Tuning a nanobody against a BolA/IbaG family protein

The starting design is a 119-residue nanobody (VHH), and modelling finds no reliable way to seat it on its target, a BolA/IbaG family iron-sulfur metabolism protein from Xanthomonadales. Every structure and binding effect here comes from computation, not experiment.

Target sequence: MDSSVIHNLIAQGLPDAQVEVRGDDGVHFEALVVSAAFEGKLPLARHRMVYATLGELMGGAIHALSVRALTPVEAAARFQD

Starting nanobody: EVQLVESGGGLVQPGGSLRLSCAASGRTDSIYLVGWFRQAPGQEREFVALIFMSNGGTDYSDSAKGRFTISRDNAKNTVYLQMNSLKPEDTGVYFCAAQDRYDWDAAYWGQGTQVTVSS

Predicted starting complex, target first:
């Protein structure tokens, strides 16, 4: 699986999101998703929003995806650390 | 391997305007997010504005909304902060910072530029 496929699906399903996907082995992927739509939502809800963009590929062609789902303020706060 | 240099700071009267620049050099293709932060003496550094390099998406702190605009010129590898309707509480050292798209824990900081708003 090419990480660009995952990137495009997340970006299409969350059009205001900033998305980066990496997966050197083509099997284990990591996604960084930054969106204002995550404001006020717990991590589980944010992860569900991202996984929903992938539809049936989650659990099929995509076996392992870890997600960092951040608001823009949270992404900016990482500069401080 | 990214270097950031701020410029455009100075002394301005309340209600005035300044435009800050953040020029990037080195591995600029690794930058995915650029932010502006500011720090007044005796205070913690605070977020002002950010811009994503991939699609130009922006966000602002509550204090910046409506007065400040972050923008970019990709051909010059430069990010700008247009500051209008400046107030004395905007006084501080303004820093630009960038996050690496390949190492999500790596950040690069400029040296800062002083902005002073005083009557």

Residues are numbered sequentially along each chain, not by an antibody scheme. Mutations are always in the nanobody, and each mutant is built on and compared with the current lead, the best design so far.

What happens with L33→V/S54→R, in CDR1 and CDR2?

Prediction: Affinity increases greatly, and this mutant becomes the current lead. A defined pose appears, with V33 against target F79. R54 forms a salt bridge with target E20, rests on and hydrogen-bonds to target H7, and hydrogen-bonds to the target's V19 backbone. Either mutation, or both, could be responsible.

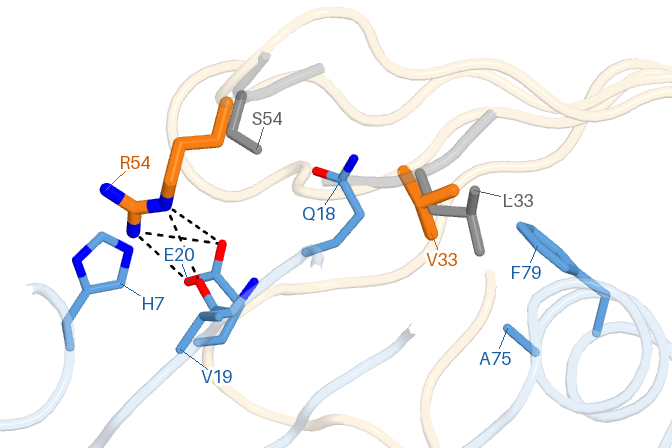
L33→V/S54→R near target H7, V19, E20 and F79, with old side chains gray, new ones orange and target residues blue. These views use one predicted model apiece and draw its polar contacts as dashes; only those that persist from model to model count as bonds in the text.

How does N55→K fare in CDR2?

Prediction: The effect is negative. N55 hydrogen-bonds to target Q18, whereas lysine lies along Q18 and bonds to the target's A17 backbone instead. The short amide seems the better partner for glutamine.

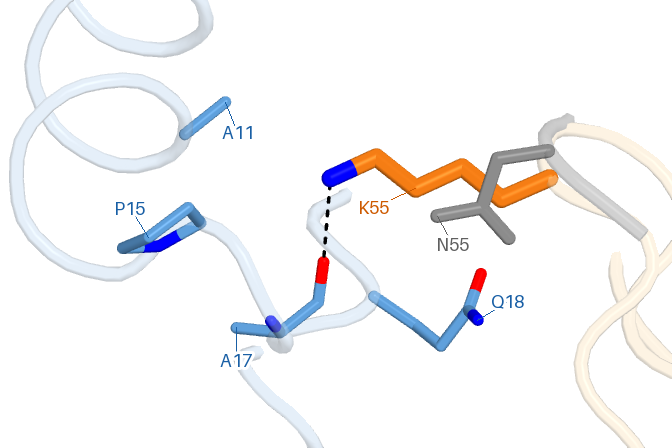
N55→K beside target A17 and Q18.

What about Y32→F/Y102→L, in CDR1 and CDR3?

Prediction: Affinity decreases. F32 still touches target E20 and L32, and L102 keeps the backbone hydrogen bond to target R22. However, nanobody R101 loses its salt bridge to E20, an indirect change that may contribute.

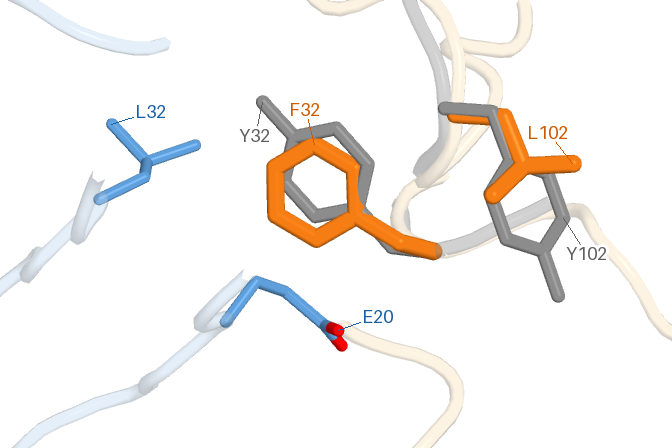
Y32→F/Y102→L with target E20 and L32.

What follows from R54→N/A97→T, in CDR2 and CDR3?

Prediction: The pair is strongly unfavorable, and the pose becomes uncertain. Asparagine lacks the reach and charge that arginine brings to target H7 and E20, while threonine adds bulk where A97 meets target F79. Either could be at fault.

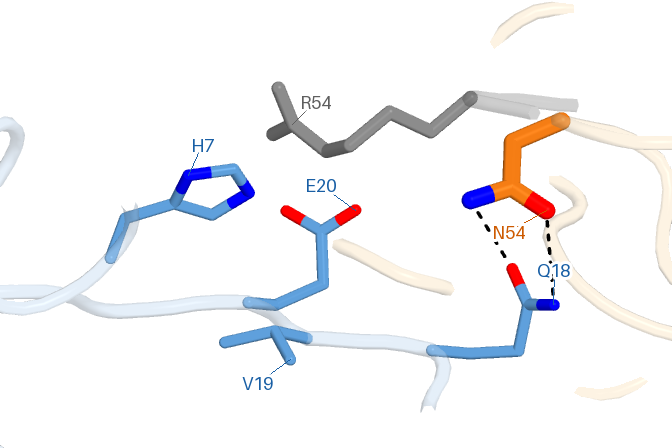
R54→N with target H7, V19 and E20.

Back in CDR2, what does N55→G do?

Prediction: Affinity decreases sharply, with no dependable pose. Glycine has no side chain to bond with target Q18, and it may also loosen the loop.

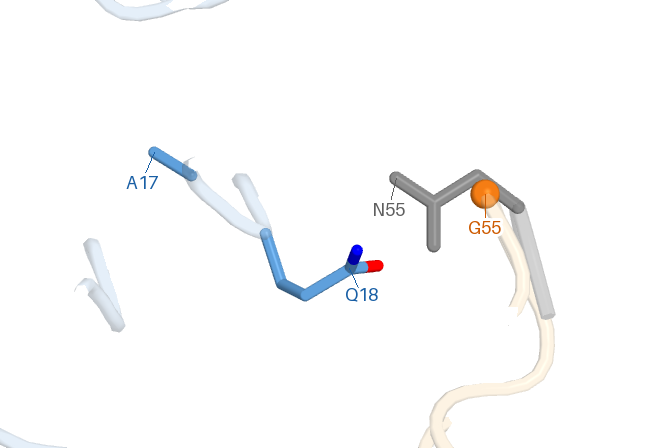
N55→G next to target A17 and Q18.

How does V34→M/D59→N, in CDR1 and CDR2, compare?

Prediction: The effect is positive, and this mutant takes over as the current lead. Nanobody V34 only grazes target F79, and M34 has no lasting target contact. Position 59 sheds its charge but stays against target P72. Nanobody L50 and A107 gain contact with F79, so the benefit may be indirect, and neither mutation can be credited alone.

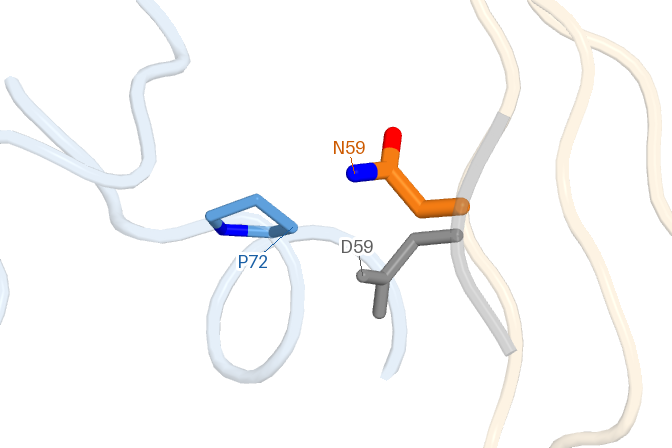
D59→N beside target P72.

What comes of F52→S/R54→L, both in CDR2?

Prediction: The effect is strongly negative, and the nanobody no longer docks convincingly. Serine removes the ring lying against target Q18 and V34, while leucine cannot make arginine's polar bonds to target H7 and E20.

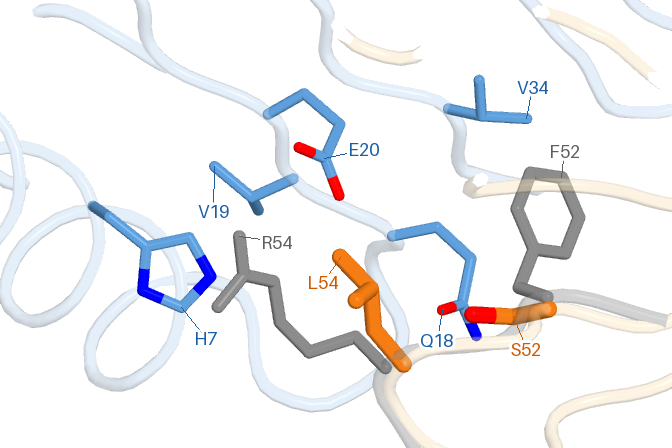
F52→S/R54→L laid onto the earlier design's pose, with target H7, Q18, E20 and V34.

Where does Q99→E, in CDR3, leave the design?

Prediction: Affinity decreases steeply. Glutamate keeps glutamine's contact with target F79 and even adds a salt bridge to target R78, so the contacts do not explain the result. Pulling a charge out of water beside an aromatic ring may cost more than the bridge returns.

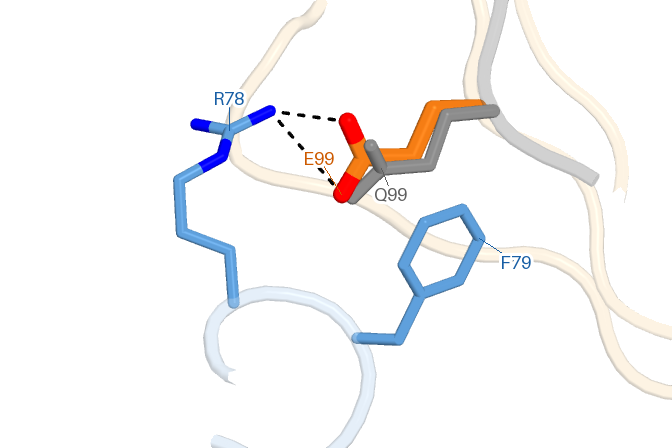
Q99→E with target R78 and F79.

And N55→D/Q99→A, in CDR2 and CDR3?

Prediction: These are computed to be very unfavorable, leaving no settled pose. Aspartate lacks the amide hydrogens that N55 can offer target Q18, and alanine removes most of the side chain touching target F79. Their separate costs are unknown.

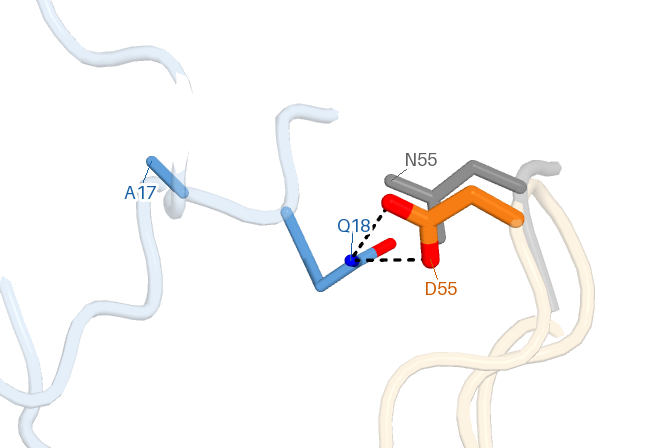
N55→D near target A17 and Q18.

What is the effect of D105→Y in CDR3?

Prediction: It is negative. D105 forms salt bridges with target R68 and R78. Tyrosine leans on and hydrogen-bonds to R68 alone, and nanobody W104 loses touch with that arginine. This basic patch appears to prefer a carboxylate.

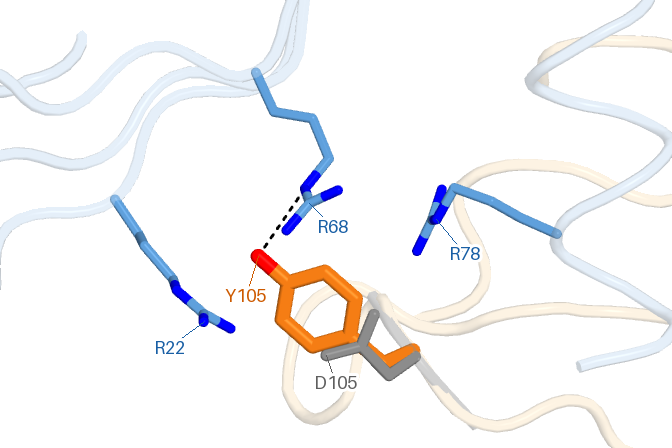
D105→Y with target R22, R68 and R78.

How does the design respond to R54→I/Y102→I, in CDR2 and CDR3?

Prediction: Affinity decreases greatly, and the pose is in doubt. Isoleucine at 54 offers no charge to target E20 and no side-chain hydrogen bond to target H7. Y102 binds target R22 through its backbone, which a branched replacement might also disturb.

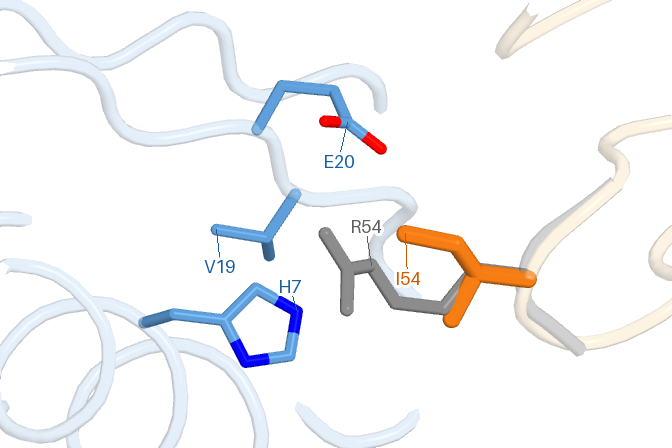
R54→I laid onto the earlier design's pose, with target H7, V19 and E20.

What does A97→M/A98→V do at the base of CDR3?

Prediction: The effect is heavily negative, with no trustworthy placement. In the current lead, A97 sits against target F79 and A98 just brushes it. Larger side chains may crowd that ring or reshape the loop.

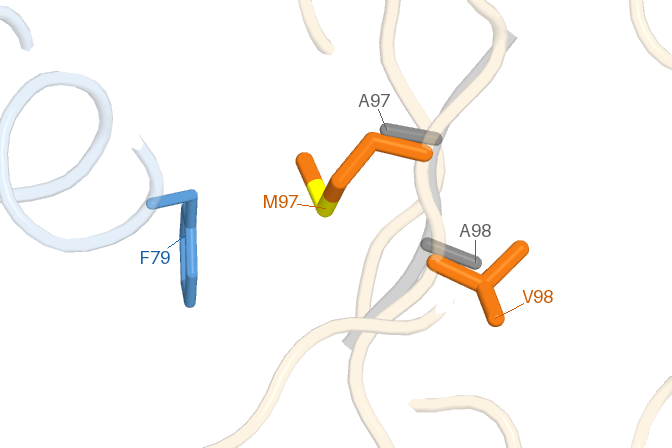
A97→M/A98→V beside target F79.

What about Y32→F on its own, in CDR1?

Prediction: Affinity decreases. The ring stays on target E20 and L32 and also reaches target Q18. Nanobody R101 gains packing against E20, but A107 loses target F79. The tyrosine hydroxyl seems to matter, though the contacts do not show why.

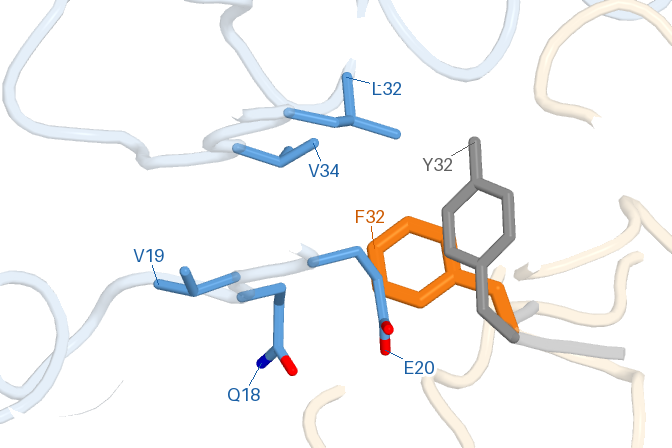
Y32→F with target Q18, E20 and L32.

How does L50→Y/Q99→W, in CDR2 and CDR3, turn out?

Prediction: It is highly unfavorable. Y50 retains leucine's contacts with target A76 and F79, adds target A75, and hydrogen-bonds to the target's P72 backbone. W99 still touches F79, but nanobody A97, A107 and W109 all lose it, suggesting that the added bulk displaces the ring from its surroundings.

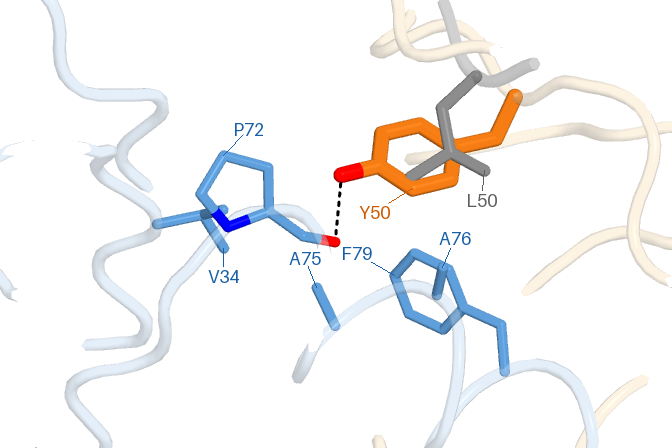
L50→Y with target P72, A75, A76 and F79.

What happens with Q99→L in CDR3?

Prediction: The effect is negative. Leucine touches target R78 as well as F79, yet nanobody L50 and A107 come away from F79. Glutamine's unbranched, neutral side chain may fit this spot better.

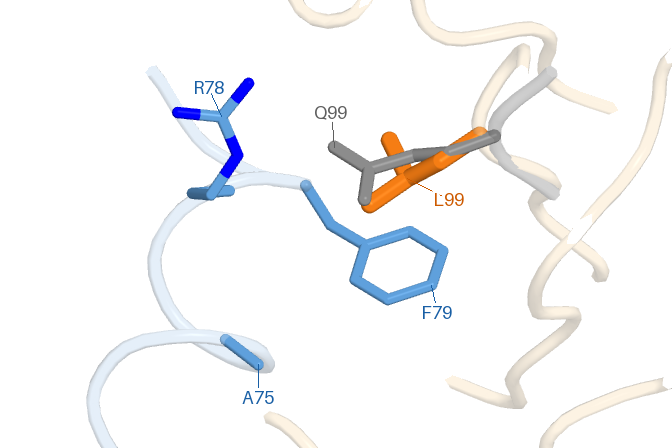
Q99→L beside target R78 and F79.

How about Y32→G/N59→E, in CDR1 and CDR2?

Prediction: Affinity decreases by a wide margin. Glycine gives up the ring's contacts with target E20 and L32, while E59 remains against target P72. Nanobody W109 gains a hydrogen bond to the target's F79 backbone, but F37 loses target Q80 and R101 loses its salt bridge to E20. The missing ring is a plausible cause, though not an isolated one.

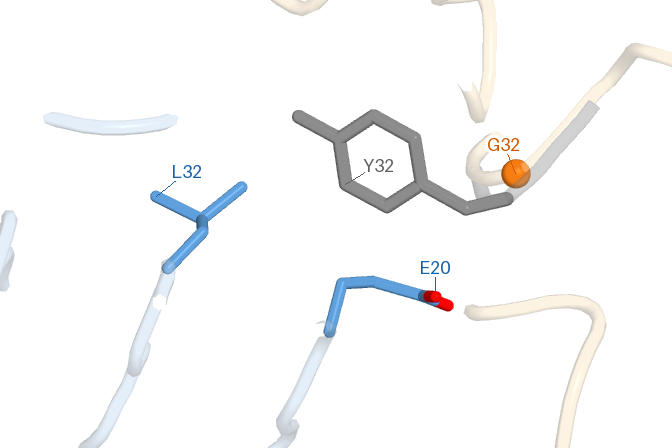
Y32→G with target E20 and L32.

What results from L50→A/R54→L in CDR2?

Prediction: The pair is very unfavorable, and no clear pose remains. Alanine shortens the side chain covering target A76 and F79, and leucine forfeits the polar bonds to target H7 and E20. The loss could come from either site.

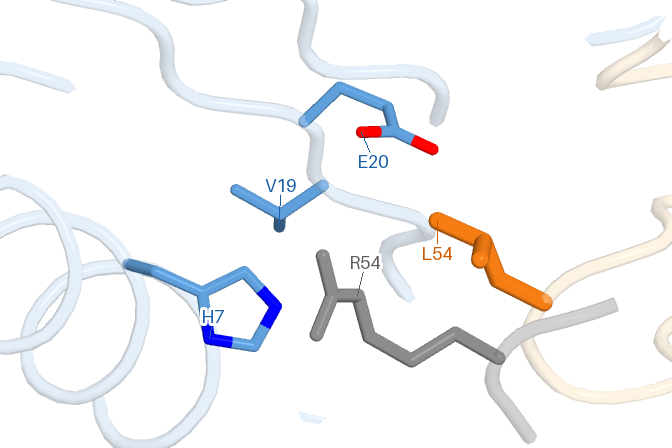
R54→L near target H7, V19 and E20.

What does R101→N do in CDR3?

Prediction: Affinity increases, making this mutant the current lead. Arginine's salt bridge to target E20 gives way to a hydrogen bond and close packing with that residue, plus a backbone hydrogen bond to target R22. With nanobody R54 already pairing with E20, a compact neutral partner may fit better than another positive charge.

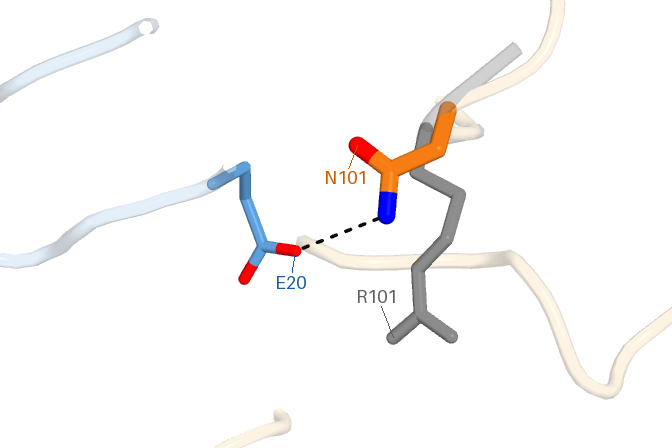
R101→N beside target E20.

And what of N101→Y at the same position?

Prediction: The effect is strongly negative. Tyrosine keeps the backbone bond to target R22 but loses target E20, and nanobody W104 parts from target R68. The ring is probably too bulky to take asparagine's place.

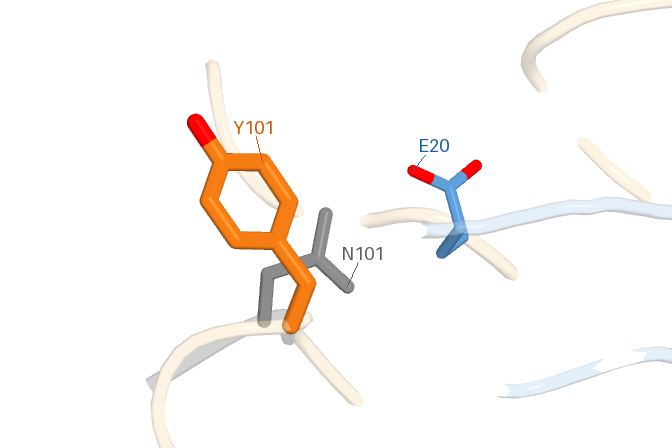
N101→Y beside target E20.

The best design overall carries L33→V/V34→M/S54→R/D59→N/R101→N. It is predicted to bind far better than the start, with a confidently modelled interface.

Final nanobody: EVQLVESGGGLVQPGGSLRLSCAASGRTDSIYVMGWFRQAPGQEREFVALIFMRNGGTNYSDSAKGRFTISRDNAKNTVYLQMNSLKPEDTGVYFCAAQDNYDWDAAYWGQGTQVTVSS

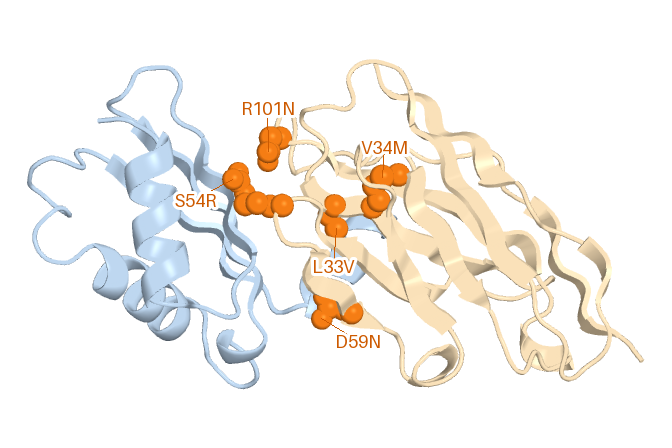
The final complex, with the target pale blue, the nanobody pale orange and side chains that differ from the start as orange spheres.

On the target's helical side, the predictions favor a snug enclosure for F79, formed by nanobody V33, L50, A97, Q99 and A107 with framework F37 and W109. Nearby, nanobody F47 meets target A76, N59 meets target P72, and the R45 backbone bonds to target Q80. Keep 97 and 98 small, 50 a medium-sized hydrophobe and 99 a glutamine, although only 99 is tested alone.

Along the target's strands, they favor well-placed polar groups from the nanobody: arginine at 54 for target H7, V19 and E20, asparagine at 55 for target Q18, asparagine at 101 for E20, and aspartate at 105 for target R68 and the helical R78. Every mutant replacing R54 loses its pose, though each also carries another mutation. Nanobody Y32, F52 and W104 supply aromatic cover, with W104 lying across target E20, R22, E30, A31, L32 and R68.

The predictions argue against extra bulk around target F79, an acid at nanobody position 99, a large ring at 101, and giving up the tyrosine at 32 or the amide at 55. A new contact, even a salt bridge, does not by itself mean a gain in predicted affinity.